Side-chain replacements in a nanobody against phosphoinositide phospholipase C

Our target is phosphoinositide phospholipase C from teleost fish, possibly a single domain of it: MWCSATDKDETSHKQEGVQDDEDVKLMLQGSSMVKVRAPRWQKRRTLKLLEDGVTIWCQSHKTSSRAKEQQSFSVMDVECVREGCQSETLQQMVGSVPENSCMTVVFKGPRKSLDLVCQSQQEAQHWSRGIRKLQERVENMTQKEKLDQYPDLRSFEIV

Here is the starting nanobody, numbered sequentially along the chain, as the target is: QVQLVESGGGLVQPGGSLRLSCAASGFTISDYTMTWVRQAPGKGPEWIADIDTSGNTWRDDSTKGRFTISRDNAKNTLYLQMTSLKPEDTALYYCTAWNMPEEEEIWIKYYRGPGTQVTVSS

Modelled complex:
């Protein structure tokens, strides 16, 4: 609660703006997207930023028996987000998907990239910018702030 | 069979106006997100505007105020009203239609037309 209440301190200025940021607001509400792994493997997913401001769920529309198929990732595990058909898989689908609504989440390390088709170009832009803003927010946090908010914080040691 | 056919392009002087049309057949445009895209020679595609199934519109900032997307569901036709045209607007303009599948294991439906040429030159 304290972090959301400190809105006038210059060192907390970026943190105050994150909750009111239009990109982050959309991500907190969640977006319906299509996850693509192959031309004939397209699955509807809901992507949603969690209240911790770093975890993104990628959830199937199917009910509880698929809970273990839910996937999540931290924005700190993201190397970059590429808009358009910028992955090998999405390149195979040029002409079959709305290119301006596509994006690829590229992860640090060996994790396979996440290819997505958003509902619109604006949504893809919101998610791409929002992930970068959230990464910058965490990178600008002090070590104490990171430990206070993310007790299992081994993921921040490398950067 | 599904078709999108654009019309209304041509040669126009700077400052002029054109109204582009995209007539759809084989499907109902009211069920689709409709988009205008342009592509100039030697450049990548540039998405100009879209209109979703609820009628909400988006327009790229570079053409905002000059270009207006609209649709007439009764005529199954999408429009782009262009005003204050500049030489930089010279491009092939085409429309696309797509919808997101409601169910898993149903693929994205995505259609695009061959385009209509717009040339802005004195």
């Amino acid at each position: 609660m304290w972090c959301s209440a400190t809105d006038k301190d210059e060192t907390s200025h970026k943190q105050e703006g994150v909750q009111d940021d239009e990109d982050v607001k959309l991500m907190l509400q969640g977006s319906s997207m299509v996850k693509v792994r192959a031309p004939r493997w397209q699955k509807r997913r809901t992507l949603k930023l969690l209240e911790d401001g770093v975890t993104i769920w990628c959830q199937s529309h199917k009910t509880s028996s698929r809970a273990k198929e839910q996937q999540s990732f931290s924005v700190m595990d993201v190397e970059c987000v590429r808009e358009g058909c910028q992955s090998e898989t999405l390149q195979q689908m040029v002409g079959s998907v709305p290119e301006n609504s596509c994006m690829t989440v590229v992860f640090k390390g060996p994790r396979k990239s996440l290819d997505l088709v958003c509902q619109s170009q604006q949504e893809a832009q919101h998610w791409s910018r929002g992930i970068r803003k959230l990464q910058e927010r965490v990178e600008n946090m002090t070590q104490k702030e990171k430990l206070d908010q993310y007790p299992d914080l081994r993921s921040f040691e490398i950067v | 069979q599904v078709q999108l056919v654009e019309s209304g392009g041509g040669l126009v002087q700077p400052g002029g106006s054109l109204r582009l049309s995209c007539a759809a057949s084989g499907f109902t445009i009211s069920d689709y997100t409709m988009t205008w895209v342009r592509q100039a020679p030697g450049k990548g595609p540039e998405w100009i505007a879209d209109i979703d199934t609820s009628g909400n519109t988006w327009r790229d900032d570079s053409t905002k105020g000059r270009f207006t997307i609209s649709r007439d569901n009764a005529k199954n036709t999408l429009y782009l009203q262009m005003t204050s045209l500049k030489p930089e607007d010279t491009a092939l303009y085409y429309c696309t239609a797509w919808n997101m599948p409601e169910e898993e294991e149903i693929w994205i439906k995505y259609y695009r037309g061959p385009g209509t040429q717009v040339t802005v030159s004195s």

All the structures and effects we discuss come from computational prediction, and none has been confirmed by experiment.

We begin with I108L/Y110F, in the nanobody's CDR3 loop. I108 rests against the target's V34 and V117 and makes a backbone hydrogen bond to Q42, while Y110 lies along the target loop from G95 to P98. This variant ranks lower than the start, which remains our working design. It cannot be placed reliably on the target, so we can only suspect that isoleucine's branching or tyrosine's hydroxyl matters.

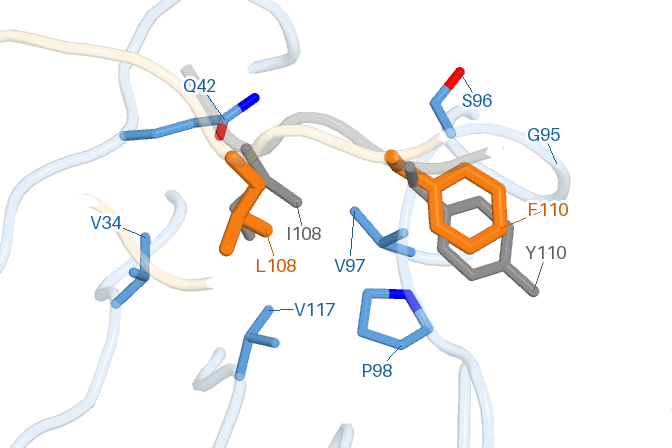
I108L/Y110F near target V34, V117 and G95 to P98, with old side chains gray, new ones orange and target residues blue. Throughout, dashed lines are the polar contacts of just the one model drawn; a bond that most other predictions lack is treated as absent in the text.

Next, also in CDR3, is M100I/W107S. The methionine touches target S32, M33, V34, R44 and Q119, and the tryptophan leans on R40 and Q42. The pair ranks worse, and its position on the target is uncertain. Serine may be too small to stand in for the ring, though we cannot separate the two replacements here.

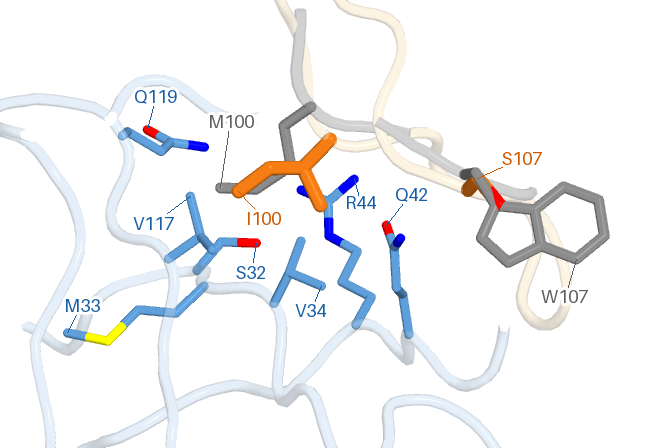
M100I/W107S with target S32, M33, V34, Q42 and Q119.

P101Y/I108F puts two aromatic rings into CDR3. The proline only grazes target V34 and R44, and I108 sits against the two valines. The variant is predicted to bind more weakly. Crowding around V34 is plausible, but we have no dependable structure to check.

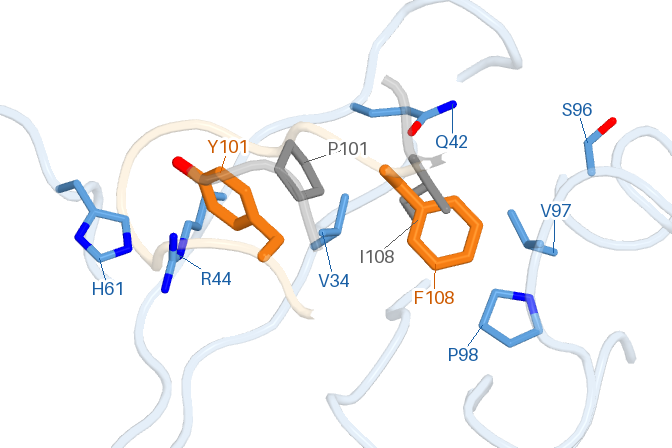
P101Y/I108F laid onto the working design's pose, near target V34, Q42 and R44.

Now take I106G, which removes a CDR3 side chain that has no lasting contact with the target. It ranks higher and becomes the working design. The glycine just brushes target Q42, the nanobody's E105 now packs against K43, and its E102 loses a salt bridge to R44. Glycine allows backbone angles that isoleucine resists, so the loop may settle more comfortably.

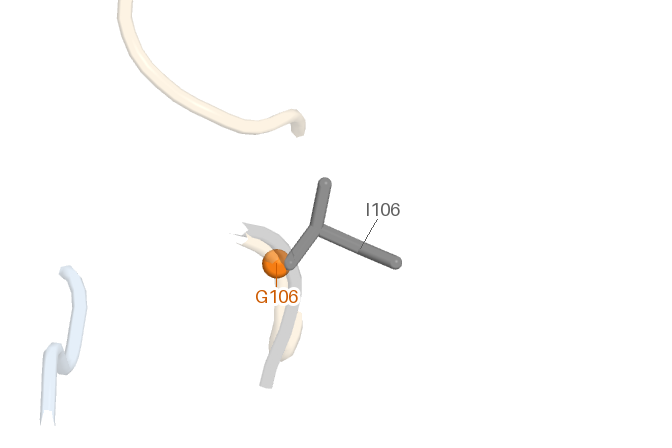
I106G, with no target residue near enough to be drawn.

In W98L/I108Y, one CDR3 side chain shrinks and another grows. The nanobody's W98 covers target P98, V117, C118 and Q119, and I108 shares V117 with it. This ranks far below the working design, and no clear binding arrangement emerges. Leucine might leave a gap, or tyrosine might overfill the space beside the valines.

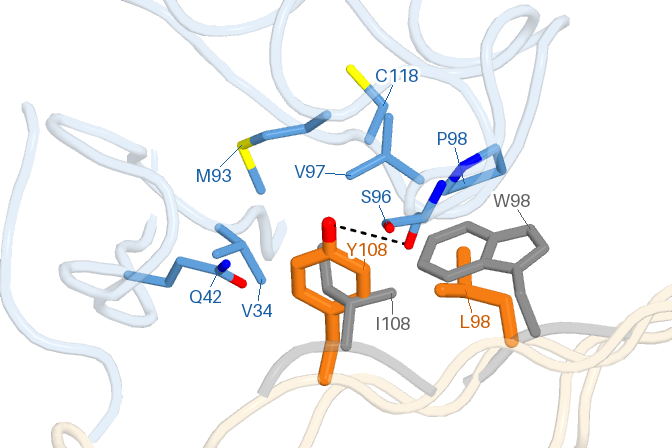
W98L/I108Y among target V34, V97, P98 and C118.

What about Y110W, at the tyrosine lying along target G95 to P98? It ranks worse. Tryptophan keeps the contacts with G95, S96 and V97 but loses the one with P98, which suggests that the larger ring follows this loop less well.

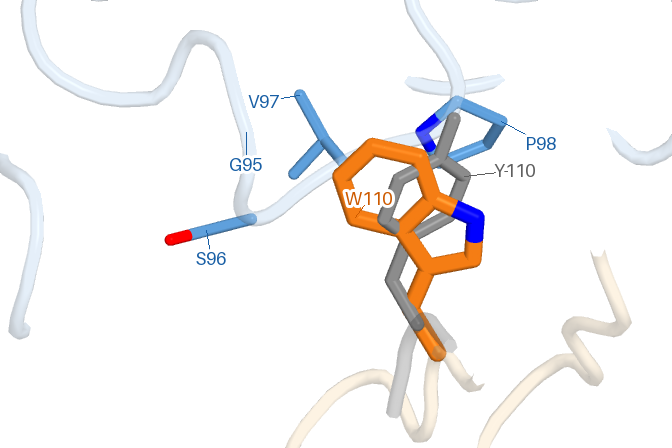
Y110W beside target G95, S96, V97 and P98.

M100D/G106R introduces two charges, one at the methionine lying across target S32 to V34 and one at the glycine near Q42. Predicted binding is far weaker, with no trustworthy placement of the nanobody. Burying aspartate against a partly nonpolar surface is probably costly, and arginine may also take away the freedom that glycine gave.

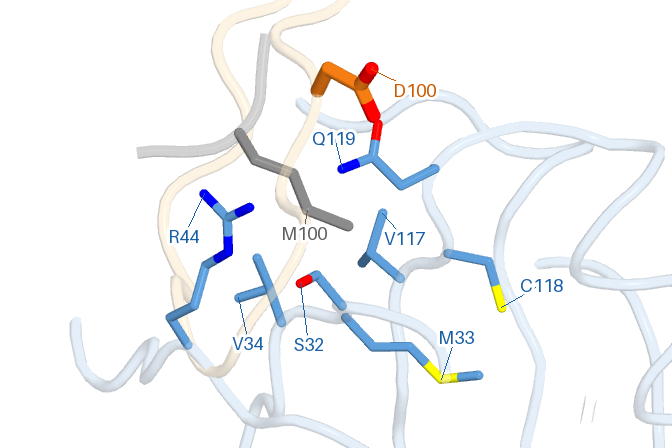
M100D laid onto the working design's pose, near target S32, M33, V34 and Q119.

With W58N/E102L we reach into CDR2, where W58 rests on Q121 and Q122 in a target helix. E102, in CDR3, by now only skims target R44. The variant ranks better, and we carry both replacements forward. N58 packs against Q122 and hydrogen bonds to it, and L102 makes a backbone hydrogen bond to R44, although the nanobody's W98 loses touch with C118. A small amide may suit this polar helix, but either replacement could account for the gain.

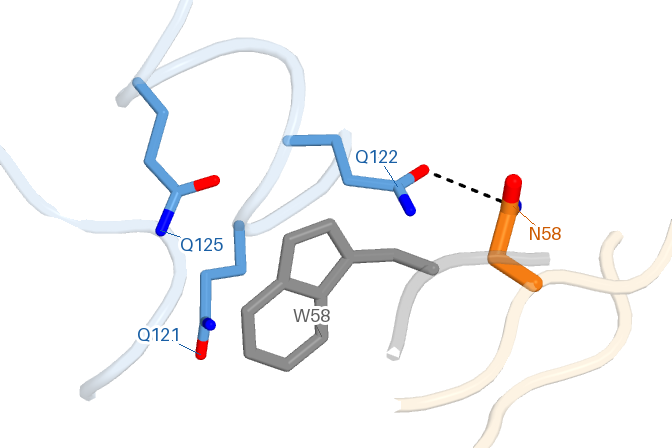
W58N facing target Q121, Q122 and Q125.

Back in CDR3, we have W98F/M100I. At this point W98 touches target P98, V117 and Q119, and M100 touches M33, V34 and Q119. The pair is predicted to bind more tightly, so it joins the working design. F98 keeps those tryptophan contacts, I100 adds S32, and the nanobody's I108 reaches V97, while its L102 gives up the bond to R44. More compact hydrophobic side chains may let the loop sit closer. Notice that M100I ranks lower alongside W107S, so its partner or the surrounding sequence seems to matter.

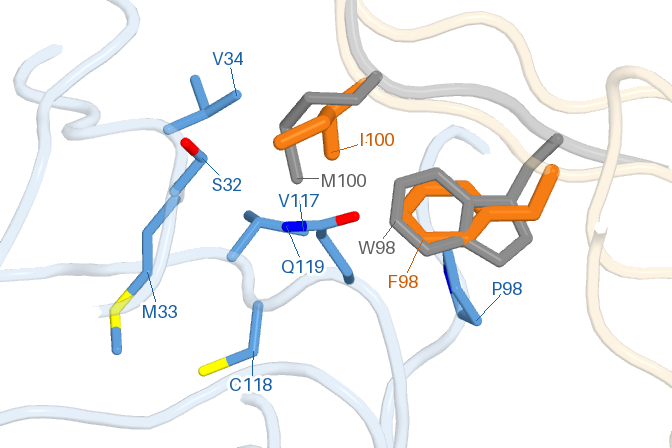
W98F/M100I against target S32 to V34, P98, V117 and Q119.

L102R changes a leucine that now has only a glancing contact with target R44. The result ranks lower. Arginine makes the same faint contact, so the contacts do not explain the drop, though repulsion between the two positive charges is possible.

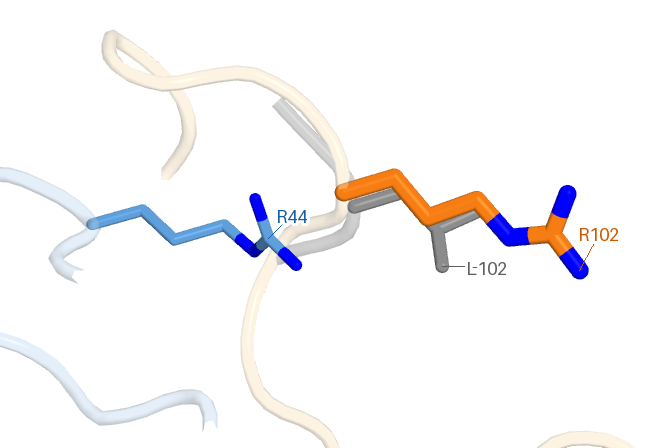
L102R next to target R44.

Consider F98L, which trades the ring on target P98, V117 and Q119 for a branched aliphatic side chain. It ranks far worse. Leucine holds on to P98 alone, and elsewhere in the nanobody I100 loses S32 and M33 and N58 stops packing on Q122. Since this is a single replacement, we can reasonably infer that an aromatic ring here helps seat the wider interface.

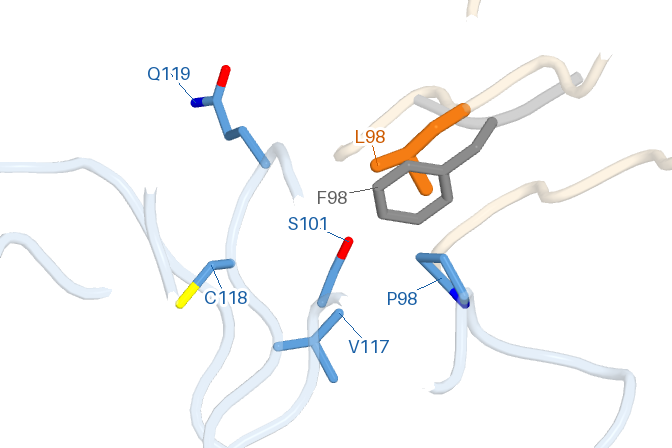
F98L with target P98, V117, C118 and Q119.

E104K/I108F reverses one charge in CDR3 and adds a ring. In the working design, E104 lies against target K43 and H61, hydrogen bonds to H61, forms a salt bridge with R45, and pairs its backbone with that of R44. I108 meets target V34, V97 and V117. This variant is predicted to bind far more weakly, and its pose is unresolved. Lysine would face a positive patch and phenylalanine may crowd the valines, so either could be responsible.

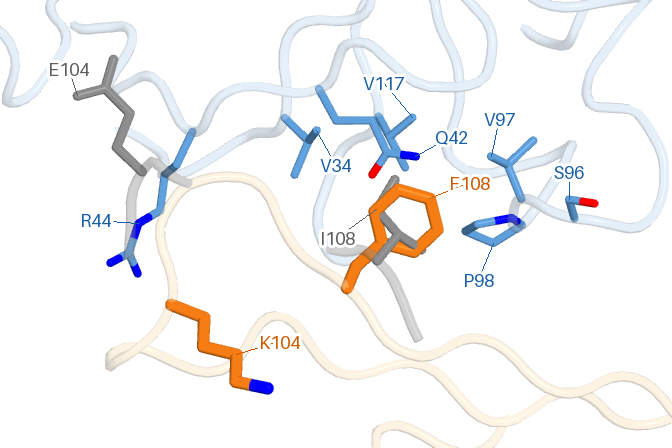
E104K/I108F near target V34, R44, V97 and V117.

E104Y/Y110I replaces that same glutamate, together with the tyrosine on target G95 to P98. It ranks far lower. Y104 touches target K43, R45, S60 and H61 and keeps the backbone pairing, but offers R45 a hydrogen bond in place of the salt bridge. I110 reaches only V97. The lost charge, the reduced cover on the loop, or both probably outweigh gains such as new hydrogen bonds from the nanobody's T33 to Q119.

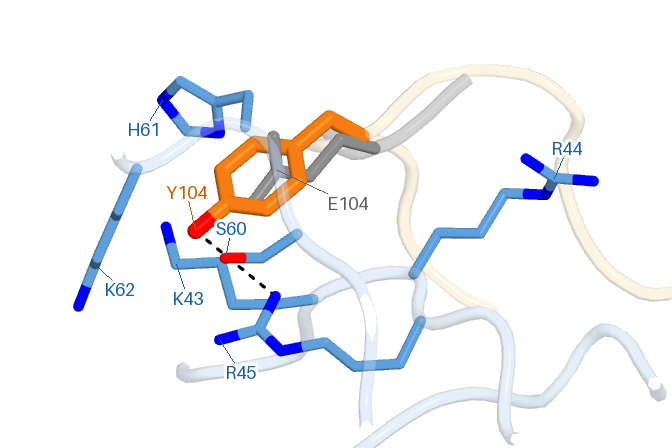
E104Y among target K43, R44, R45, S60 and H61.

In L102D/I108T, the leucine skimming target R44 and the isoleucine on the valines both become polar. The ranking is far worse. D102 makes a backbone hydrogen bond to R44. T108 adds a hydrogen bond to Q42 and still touches V34, but loses V97 and V117. New hydrogen bonds also form to target Q119, so the likely lesson is that polar contacts do not repay the lost hydrophobic packing, although aspartate may share the blame.

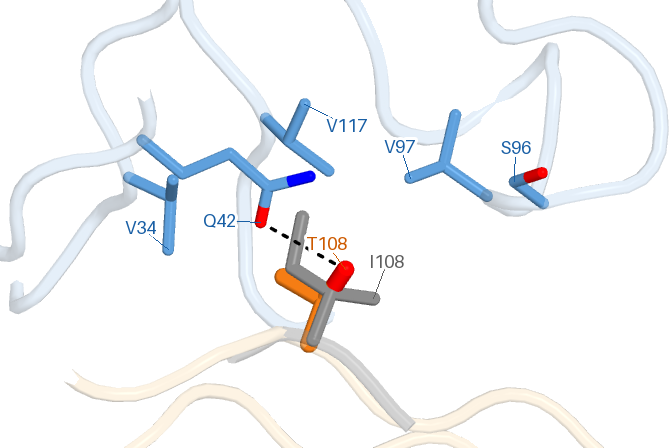
I108T with target V34, Q42, V97 and V117.

I100Y/E104Y puts tyrosine in place of both the isoleucine on target S32 to V34 and Q119 and the glutamate paired with R45. Much weaker binding is predicted. Y100 keeps the old contacts, reaches R44 and hydrogen bonds to S32 and M33, while Y104 again hydrogen bonds to R45 without a salt bridge. The missing charge is a natural suspect, but the bulk of Y100 is not tested separately.

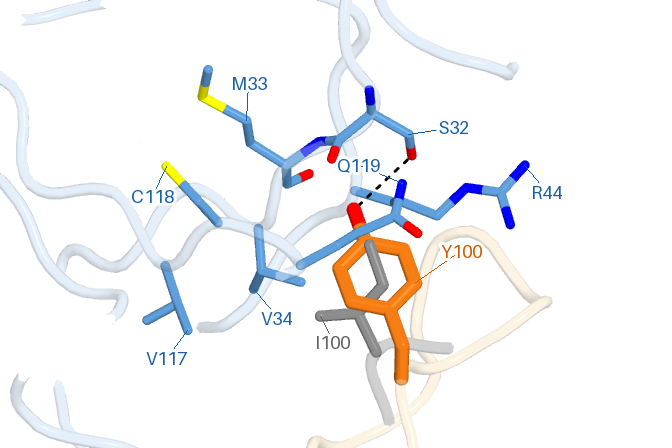
I100Y against target S32, M33, V34, R44 and Q119.

E104N swaps the glutamate among target K43, R44, R45 and H61 for a shorter, neutral amide. This one ranks far below the working design. Asparagine finds no stable contact, the nanobody's I100 slips off S32 and M33, and its N58 no longer packs on Q122. Glutamate's reach and charge together appear to anchor the loop.

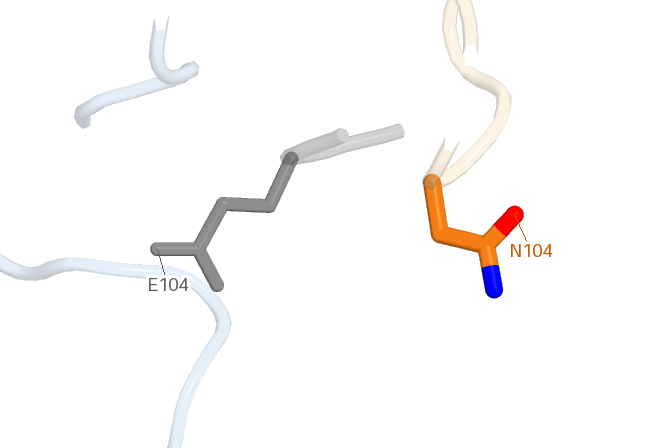
E104N, with the earlier nanobody laid onto the new pose and no target residue near enough to be drawn.

The best design overall is therefore W58N/W98F/M100I/E102L/I106G, which ranks far higher than the start and has a confidently predicted interface: QVQLVESGGGLVQPGGSLRLSCAASGFTISDYTMTWVRQAPGKGPEWIADIDTSGNTNRDDSTKGRFTISRDNAKNTLYLQMTSLKPEDTALYYCTAFNIPLEEEGWIKYYRGPGTQVTVSS

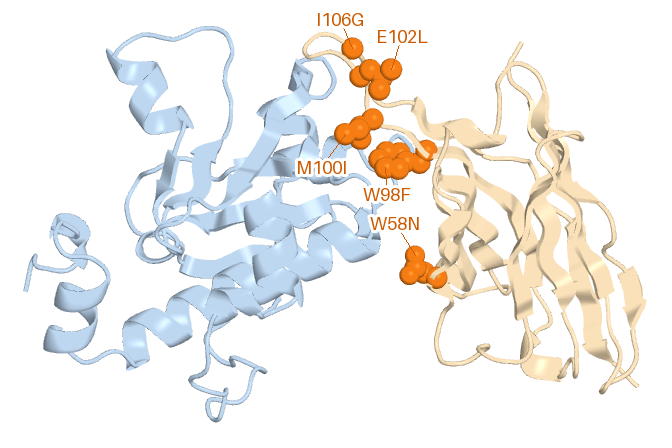
The whole final complex, with the target pale blue, the nanobody pale orange and side chains that differ from the start as orange spheres.

So what does this target want? The predictions favor an interface carried mainly by CDR3, with hydrophobic side chains of the right shape. That means an aromatic ring at nanobody position 98 against target P98 and V117, a nonpolar residue such as isoleucine at 100 across S32 to V34, isoleucine at 108 on the valines, and tyrosine at 110 along G95 to P98. Every replacement of I108 ranks lower, though always in the company of another change.

On the target's basic stretch, the predictions favor glutamate at nanobody position 104, paired with R45. The best design also keeps E105 on target K43 and W107 on R40 and Q42, though neither is tested alone. Glycine is preferred to isoleucine at 106, and N58 and L102 are favored as a pair. The things to avoid, by these predictions, are losing the ring at 98, losing the acid at 104, enlarging the ring at 110, placing arginine at 102, and probably trading hydrophobic packing at 100 or 108 for polarity or bulk.